# Side chains at a nanobody–cupin interface

The target was a cupin from Actinomycetes.

Target sequence: MTAAPIDLFSSFIHLDRSGQVSAGQPVFDSERDGWQVMTFHVETDADVHGDHWEIHTEADELVSCLTGGIRLHFRPEQPGEQTEGEAEGEAGGRTEEQVEEQVEEEIKLAAGTAVIVPRGRWHRITLDGPSDIMSVTLPRGSRLKKRTEV

Starting nanobody sequence: QVQLVETGGGLVQPGGSLRLSCTASGFTLNNFTMNWVRQAPGKGLEWLSLIFPRSDYTSYADSVKGRFTISRDNAKNTLYLQMNSLQPDDTAVYFCARKAREFGIGDVDDLFRWGQGTQVTVSS

Structure prediction before any mutation:
Amino acid sequence: MTAAPIDLFSSFIHLDRSGQVSAGQPVFDSERDGWQVMTFHVETDADVHGDHWEIHTEADELVSCLTGGIRLHFRPEQPGEQTEGEAEGEAGGRTEEQVEEQVEEEIKLAAGTAVIVPRGRWHRITLDGPSDIMSVTLPRGSRLKKRTEV
Amino acid sequence: QVQLVETGGGLVQPGGSLRLSCTASGFTLNNFTMNWVRQAPGKGLEWLSLIFPRSDYTSYADSVKGRFTISRDNAKNTLYLQMNSLQPDDTAVYFCARKAREFGIGDVDDLFRWGQGTQVTVSS
Repeated sequence: MTAAPIDLFSSFIHLDRSGQVSAGQPVFDSERDGWQVMTFHVETDADVHGDHWEIHTEADELVSCLTGGIRLHFRPEQPGEQTEGEAEGEAGGRTEEQVEEQVEEEIKLAAGTAVIVPRGRWHRITLDGPSDIMSVTLPRGSRLKKRTEV
Repeated sequence: QVQLVETGGGLVQPGGSLRLSCTASGFTLNNFTMNWVRQAPGKGLEWLSLIFPRSDYTSYADSVKGRFTISRDNAKNTLYLQMNSLQPDDTAVYFCARKAREFGIGDVDDLFRWGQGTQVTVSS
């Protein structure tokens, strides 16, 4: 059996928990158990759902910029969404709420760089120009939500 | 500047055929999943077909499978929809769309980009 090249822009790669690796059609598979490696050629913010927030709830995501340039934006965390052993009463830890109302957190990715997107964090992507993006995502539990300004 | 221009619509009798064209400028069609959608009078958008980037794989909605064929001519940067056995229910404005990055079920309508559309009317 001879391995054959896979066109990353016309196939998504599936990594299952047994260690099997396969290629499939470039369709997000939210019911598949296992990871998808997804490569996208994009040219405008609409191509990356720039007016939506995304969330992945079951695992962290790797987002890489292969060519061009992109920006990751994180939605400020909502009150009550951080319950991880923090006794958020008031103990001076309220500057996050001020930041929540003022500025989305932004990370710039040049070609050849990546970011780990923590699970449970709403995020979105915008472009500095035409780009190629590769993400490694566990799709189960993932959602999109339109960004509302008011 | 990105543009999609649909042409080829018109009036046709039931059972007839039309071929729609969608010419893209400002980007290369073969780099994106391209789609055909339609909007019948007073109705929402209906997805019809797609063709994957760099590939000859296609997919069709059940309502048009076997009657409609999507294709692409990379030298002309043009997408086609061959429509056969047209019925009055196929009357609609037809749009081609460049697909945004896919994410989940139920977000399709906000994620496509459309040209200006071309009217297809099927009546005797």

None of these binders was made or assayed, so every structure and every effect on binding is a prediction.

## Charged and aromatic contacts in the CDR loops

We begin with Arg54→Ile/Leu111→Phe, numbering residues sequentially along each chain. In the starting binder, our parent sequence, Arg54 of CDR2 formed a salt bridge with target Asp7 and lay against Phe9, while Leu111 of CDR3 grazed target His49 and His52.

The pair was predicted to be severely damaging. The candidate could not be placed reliably on the target, so its contacts were unknown. Isoleucine lacks arginine's reach and polar tip, which may have mattered, but either substitution could have been responsible.

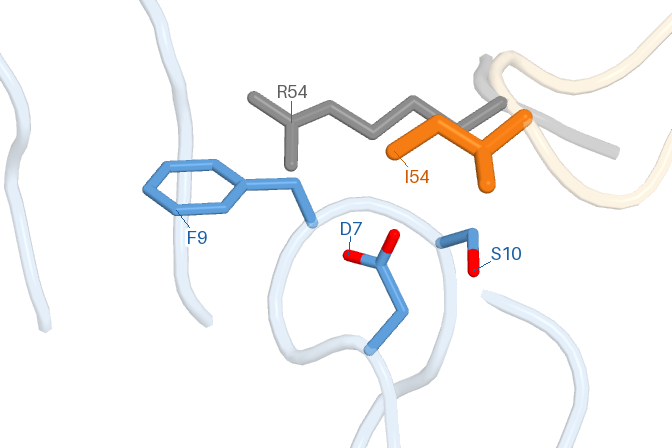
Arg54→Ile is overlaid on the parent's pose, with the old side chain gray, the new one orange, and target Asp7, Phe9 and Ser10 blue. Throughout, dashed lines are the polar contacts of just the one model drawn; a bond that most other predictions lack is treated as absent in the text.

Next came Phe52→Ser/Arg98→Asn. The binder's Phe52, in CDR2, rested on the target loop at Gln25, Pro26 and Val27, and its Arg98, in CDR3, paired with the charge of target Asp47. The modelled interface deteriorated sharply, leaving no trustworthy arrangement to inspect. Giving up an aromatic surface and a salt bridge together was a plausible cause.

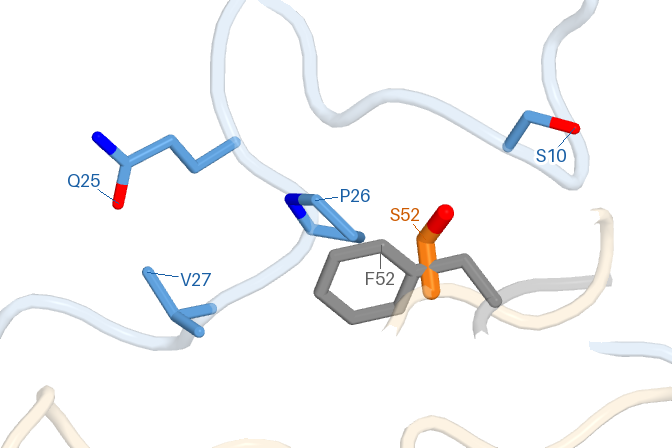
Phe52→Ser is shown beside target Ser10, Gln25, Pro26 and Val27.

Phe32→Arg/Phe103→Met replaced two binder rings: Phe32 in CDR1, which contacted target His41 and Glu43, and Phe103 in CDR3, which met target His56 and Leu144. This candidate was predicted to be highly damaging, and its position on the target was uncertain. An arginine near a glutamate sounds attractive, but any attraction apparently failed to make up for the two rings.

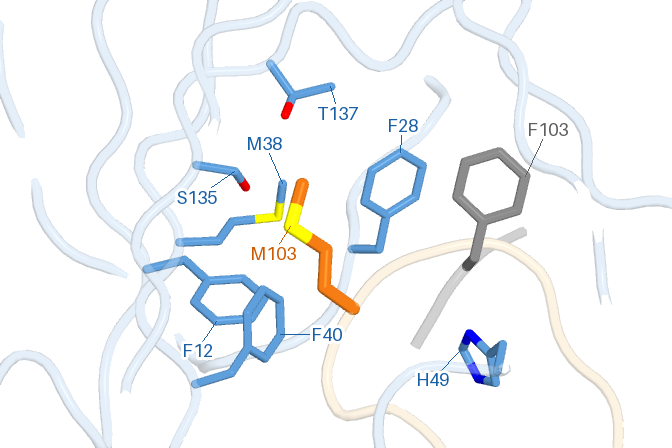
Phe103→Met is superimposed on the parent's pose, with target residues including Phe28, Met38 and Phe40.

In Phe52→Asn/Phe103→Trp, the binder ring on target Gln25 to Val27 became a small amide, and the ring on target His56 and Leu144 grew larger. The modelled interface deteriorated. No dependable contacts emerged, so we can only suppose that asparagine covered the target loop poorly, that tryptophan fitted awkwardly, or both.

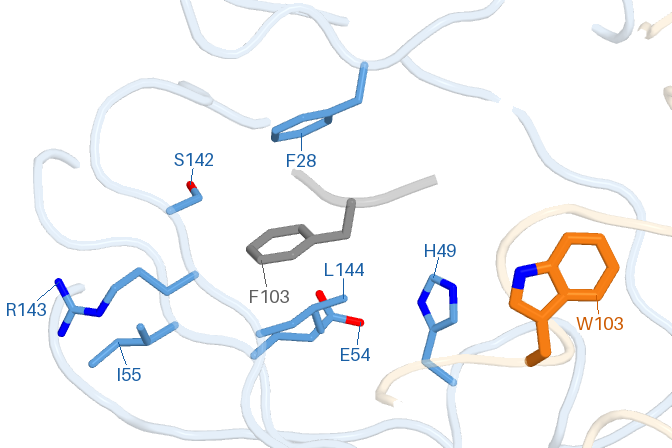
Phe103→Trp is laid onto the parent's pose among target residues including Phe28, His49 and Leu144.

## Binder Leu111 and the CDR2 loop

Now consider a single substitution, Leu111→Asn, where the binder's leucine only brushed target His49 and His52. It was predicted to be strongly damaging, and no convincing complex formed in the model. Such faint contacts did not explain so large an effect. Perhaps the hydrophobic leucine helped hold CDR3 in shape.

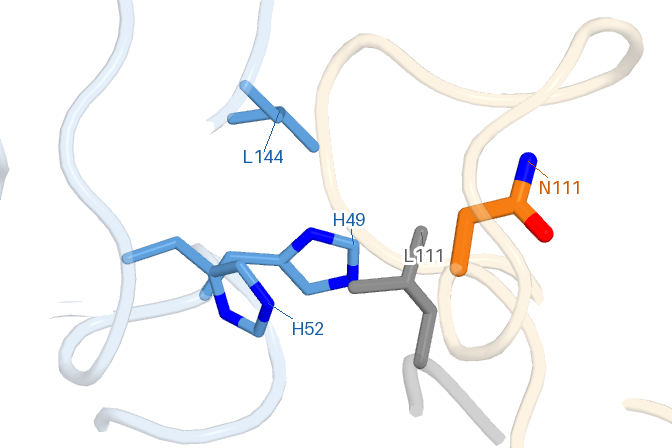
Leu111→Asn appears with target His49, His52 and Leu144.

The candidate Phe52→Tyr/Pro53→Lys altered neighbours in CDR2. The phenylalanine had covered target Gln25 to Val27, and the proline had made glancing contact with target Phe9 and Ser10. The modelled interface deteriorated greatly, with the binder's placement unresolved. The added hydroxyl, the long charged lysine or both may have been hard to accommodate.

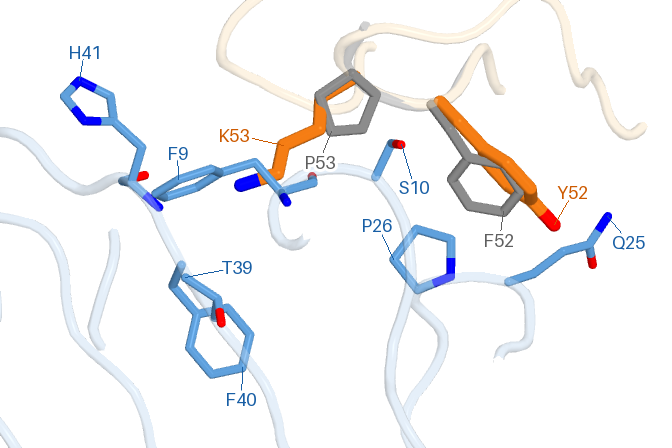
Phe52→Tyr/Pro53→Lys is overlaid on the parent's pose near target Phe9, Ser10, Pro26 and Phe40.

What about Arg54→His alone, at the binder position that reached target Asp7 and Phe9? This was predicted to be very damaging, and it yielded no reliable geometry. Histidine is shorter than arginine and mostly uncharged, so the loss could have reflected reach, packing or charge.

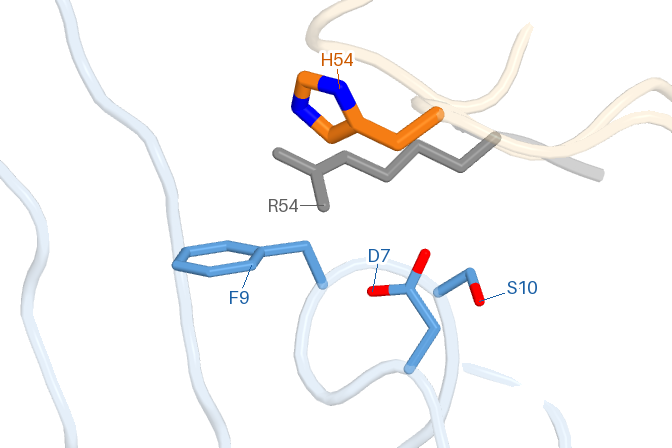
Arg54→His is shown with target Asp7, Phe9 and Ser10.

Phe27→Lys/Leu111→Thr changed two hydrophobic binder residues. Phe27 in CDR1 just reached target Glu43, and Leu111 skimmed target His49 and His52. The modelled interface deteriorated steeply, and the new side chains could not be located with confidence. The old contacts offered little explanation, although both residues may have supported the binder's own loops.

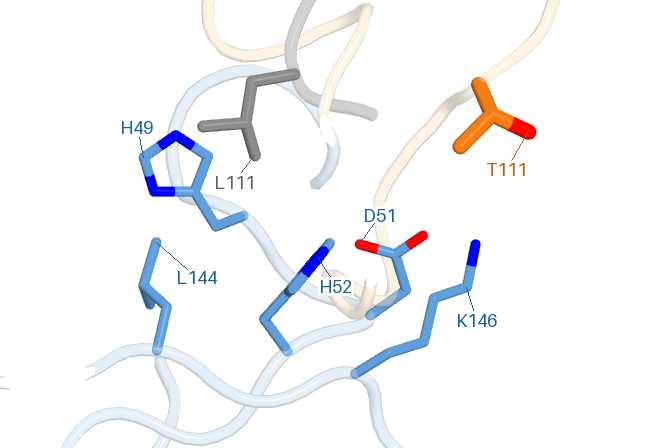
Leu111→Thr is superimposed on the parent's pose beside target His49, Asp51, His52, Leu144 and Lys146.

## Around target Phe40, His41 and Asp47

We turn to Phe52→Leu/Arg101→His. Binder Phe52 lay along target Gln25 to Val27. Arg101, in CDR3, leaned on target Phe40, formed a salt bridge with Glu54 and shared a backbone-to-backbone hydrogen bond with Asp47.

The combination was predicted to be damaging, and its binding arrangement remained unclear. Leucine kept hydrophobic character and histidine offered a ring, but both were smaller than what they replaced and may have left space unfilled.

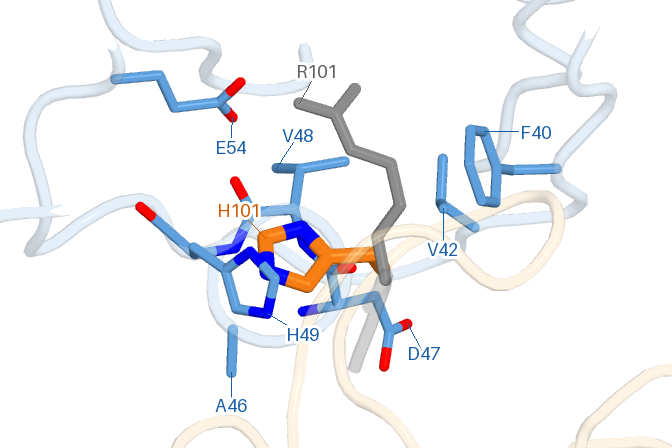
Arg101→His is laid onto the parent's pose, with target residues including Phe40, Asp47 and Glu54.

Arg101→Lys/Gly104→Met kept a positive charge where the binder met target Phe40, Asp47 and Glu54, and added a side chain to a CDR3 glycine that lightly touched target Phe28. Here the modelled interface deteriorated badly, and no credible placement was found. Preserving the charge was apparently not enough, at least in the company of that methionine.

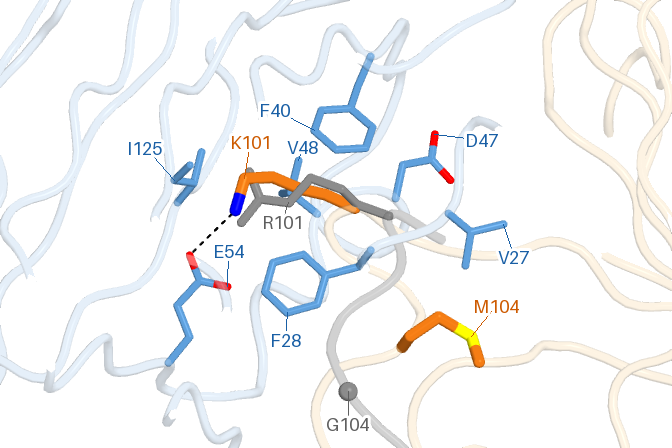
Arg101→Lys/Gly104→Met appears among target residues including Phe28, Phe40, Asp47 and Glu54.

With Arg54→Val/Arg101→Ser, short side chains replaced the binder arginine on target Asp7 and Phe9 and the one on target Phe40, Asp47 and Glu54. The result was predicted to be severely damaging. There was no settled structure to read, but shortening both probably removed too much contact surface.

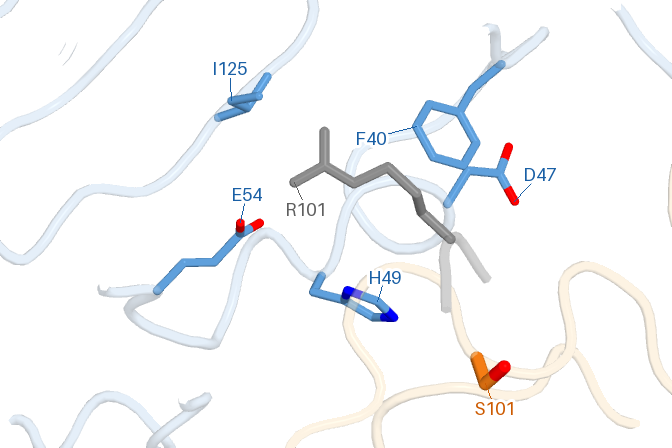
Arg101→Ser is overlaid on the parent's pose beside target Phe40, Asp47, His49, Glu54 and Ile125.

Phe27→Val/Asn31→Ile lay entirely within CDR1, where the phenylalanine grazed target Glu43 and the asparagine sat against target His41. The modelled interface deteriorated heavily, and the starting binder remained the parent sequence. The new contacts were uncertain, but two side chains that branch close to the backbone might have distorted the loop.

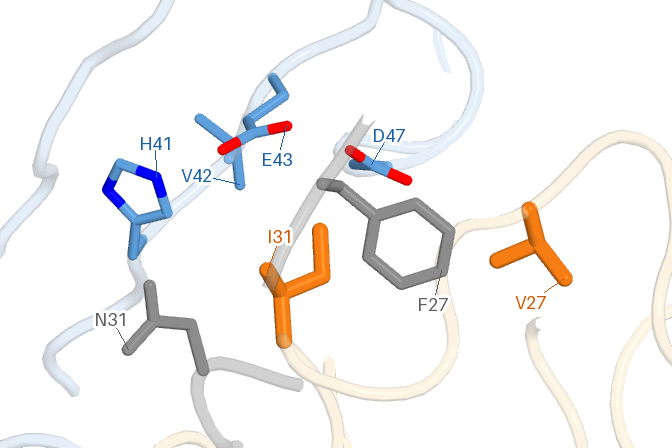
Phe27→Val/Asn31→Ile is shown with target His41, Val42, Glu43 and Asp47.

## CDR3 between target Phe28 and His49

Take Lys99→Ala/Gly104→Arg, both in CDR3. The lysine had no consistent partner on the target, and the glycine scarcely reached target Phe28. The pair was predicted to be advantageous, and this candidate became the parent sequence.

Binder Arg104 now lay against target Phe28, while Ala99 still made no lasting contact. The binder's unchanged Glu102 also gained packing against target Phe28 and Phe40. Arginine's long chain and flat, charged end suit an aromatic ring, which could explain the gain, although alanine may also have helped the loop settle.

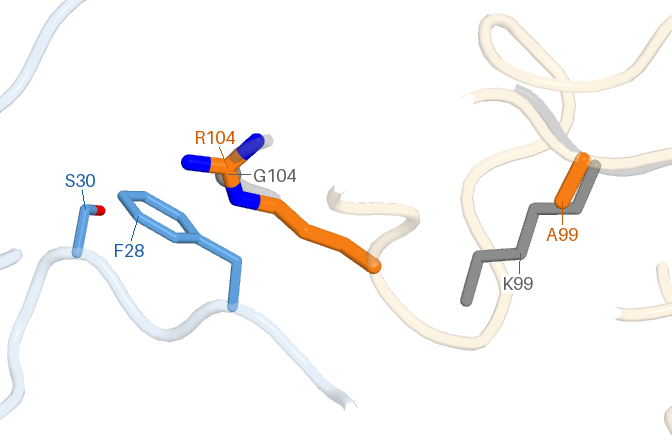
Lys99→Ala/Gly104→Arg is shown with target Phe28 and Ser30, the earlier binder laid onto the new pose.

On that background came Arg101→Tyr/Asp110→Gln. Binder Arg101 contacted target Phe40 and Val48, made backbone hydrogen bonds with Asp47 and His49, and paired with Glu54. Asp110, also in CDR3, only brushed target His49. The modelled interface improved, and both substitutions were carried forward.

Binder Tyr101 lost the salt bridge but kept both hydrogen bonds, and nestled among target Phe40, Val42, Val48, His49 and Ile125. Binder Gln110 rested against target His49 and hydrogen-bonded to it. The largely hydrophobic pocket seemed to suit a broad aromatic ring, but the glutamine's new contacts could equally have contributed.

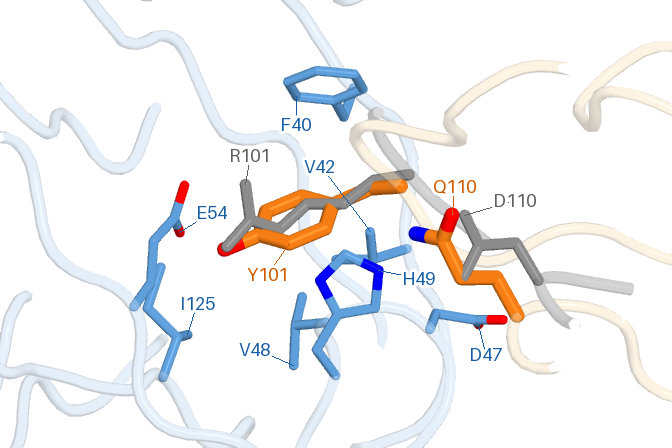
Arg101→Tyr/Asp110→Gln appears with target Phe40, Val42, Asp47, Val48, His49, Glu54 and Ile125.

Ala99→His/Arg104→Tyr put two rings into CDR3. In the parent sequence, Ala99 now grazed target Asp47, and Arg104 lay against target Phe28 and Leu144. These substitutions were predicted to be damaging and were not kept.

Binder His99 still only grazed target Asp47, and Tyr104 made faint contact with target Phe28 and Ser142. Elsewhere, binder Phe52 lost its packing with target Val27, as did binder Tyr101 with target His49. The stiffer tyrosine may have fitted less well than arginine, or the histidine may have shifted the loop.

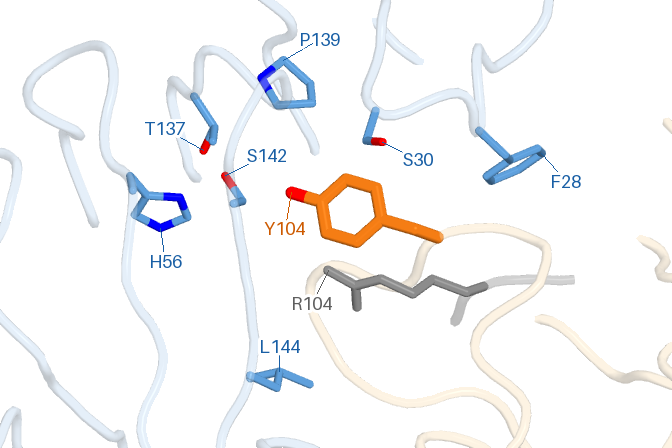
Arg104→Tyr is shown among target residues including Phe28, Ser142 and Leu144.

Another candidate carried Asn31→Tyr/Arg104→Trp, replacing the CDR1 contact with target His41 and the CDR3 contact with target Phe28 and Leu144. The modelled interface deteriorated, so the parent sequence stood.

Notice that both new rings kept their predecessors' partners, while binder Tyr101 lost its packing against target Ile125. The contacts therefore explained little. Extra bulk may have nudged the binder out of register, or the arginine's charge may have been missed.

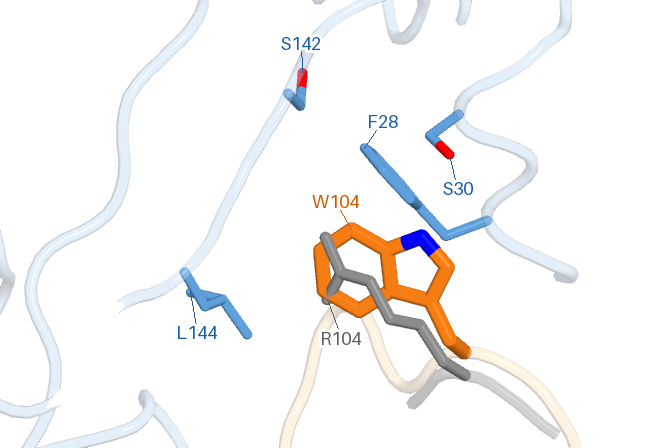
Arg104→Trp appears beside target Phe28, Ser30, Ser142 and Leu144.

## Binder positions 53 and 103

Back in CDR2, Pro53→Gln replaced the proline that lightly touched target Phe9 and Ser10. This single substitution was predicted to be advantageous, and it entered the parent sequence.

Binder Gln53 hydrogen-bonded to the backbone of target Phe9 and Thr39 and lay against Phe40. Its amide probably helped by linking two stretches of target backbone, which proline's side chain cannot do. Its neighbours adjusted as well. Binder Phe52 exchanged target Val27 for Ser10 and Phe12, and binder Arg54 gained a backbone hydrogen bond with target Ser10 while losing its salt bridge to Asp7. That charge pair thus appeared dispensable in this arrangement.

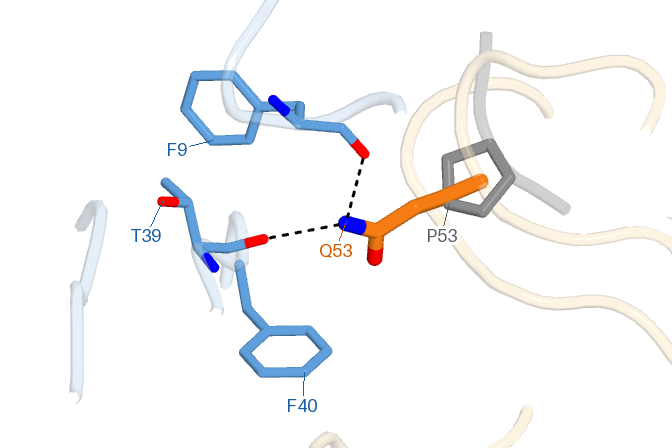
Pro53→Gln is shown with target Phe9, Thr39 and Phe40.

Phe103→Tyr added a hydroxyl to a CDR3 ring that, by this stage, only skimmed target Phe28. It was predicted to be tolerated, with essentially no change, and the parent sequence was retained. Binder Tyr103 made the same marginal contact, and although binder Tyr101 gained packing against target Ile133, no net benefit followed. The hydroxyl presumably had little to engage.

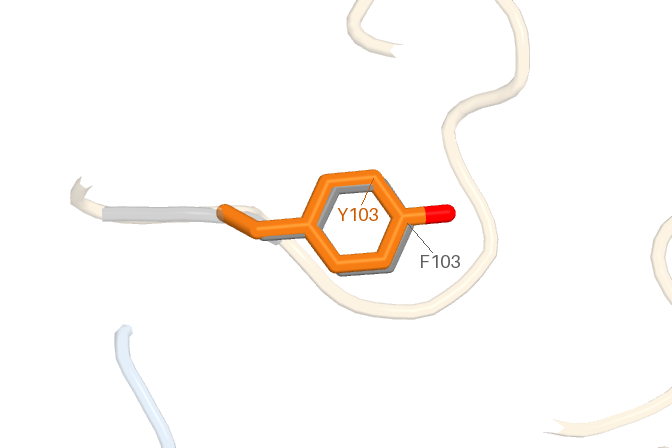
Phe103→Tyr is shown with no target residue near enough to be drawn.

## The interface as a whole

The best design overall carried Pro53→Gln/Lys99→Ala/Arg101→Tyr/Gly104→Arg/Asp110→Gln. Its modelled interface improved greatly on the starting one and was predicted with confidence.

Final nanobody sequence: QVQLVETGGGLVQPGGSLRLSCTASGFTLNNFTMNWVRQAPGKGLEWLSLIFQRSDYTSYADSVKGRFTISRDNAKNTLYLQMNSLQPDDTAVYFCARAAYEFRIGDVDQLFRWGQGTQVTVSS

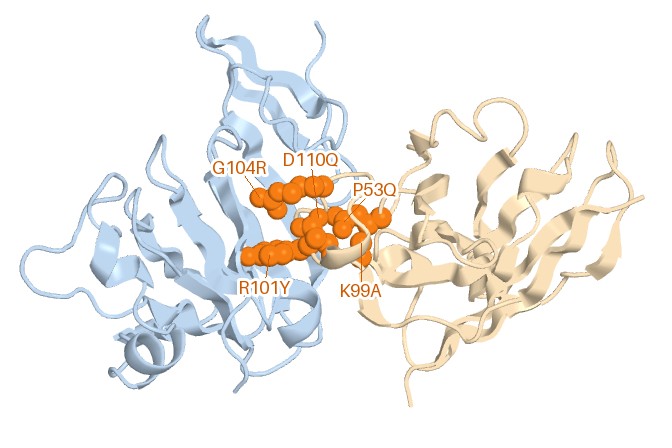
The whole final complex shows the target in pale blue, the binder in pale orange, and side chains that differ from the start as orange spheres.

So what did this target want from a binder? In CDR3, the predictions favored tyrosine at 101 against target Phe40, Val48, His49 and Ile125, together with a neutral amide at 110 beside target His49 and Leu144. They favored a long, flexible arginine at 104 against target Phe28 and Leu144, together with a small alanine at 99. These came in pairs, so individual credit remained uncertain. Around them, binder Arg98 kept its salt bridge to target Asp47, which binder Ala100 and Phe112 also contacted. Binder Glu102 met target Phe28, Met38 and Phe40 and hydrogen-bonded to Ser135, though it sat near the like charges of target Glu54 and Glu61.

In CDR2, the best-isolated gain was glutamine at 53, bonding to the target's backbone. The favored binder flanked it with phenylalanine at 52, on target Ser10, Phe12 and Pro26, and arginine at 54, on target Phe9 and Ser10. In CDR1, it kept Asn31 and Phe32 against target His41.

The predictions argued most directly against histidine at binder position 54 and asparagine at 111. From paired substitutions, they also discouraged large rings at 104, histidine, lysine or serine at 101, and replacing the phenylalanines at 27, 32 and 52. Overall, they favored close packing on the target's aromatic residues and hydrogen bonds to its backbone, even at the cost of a salt bridge.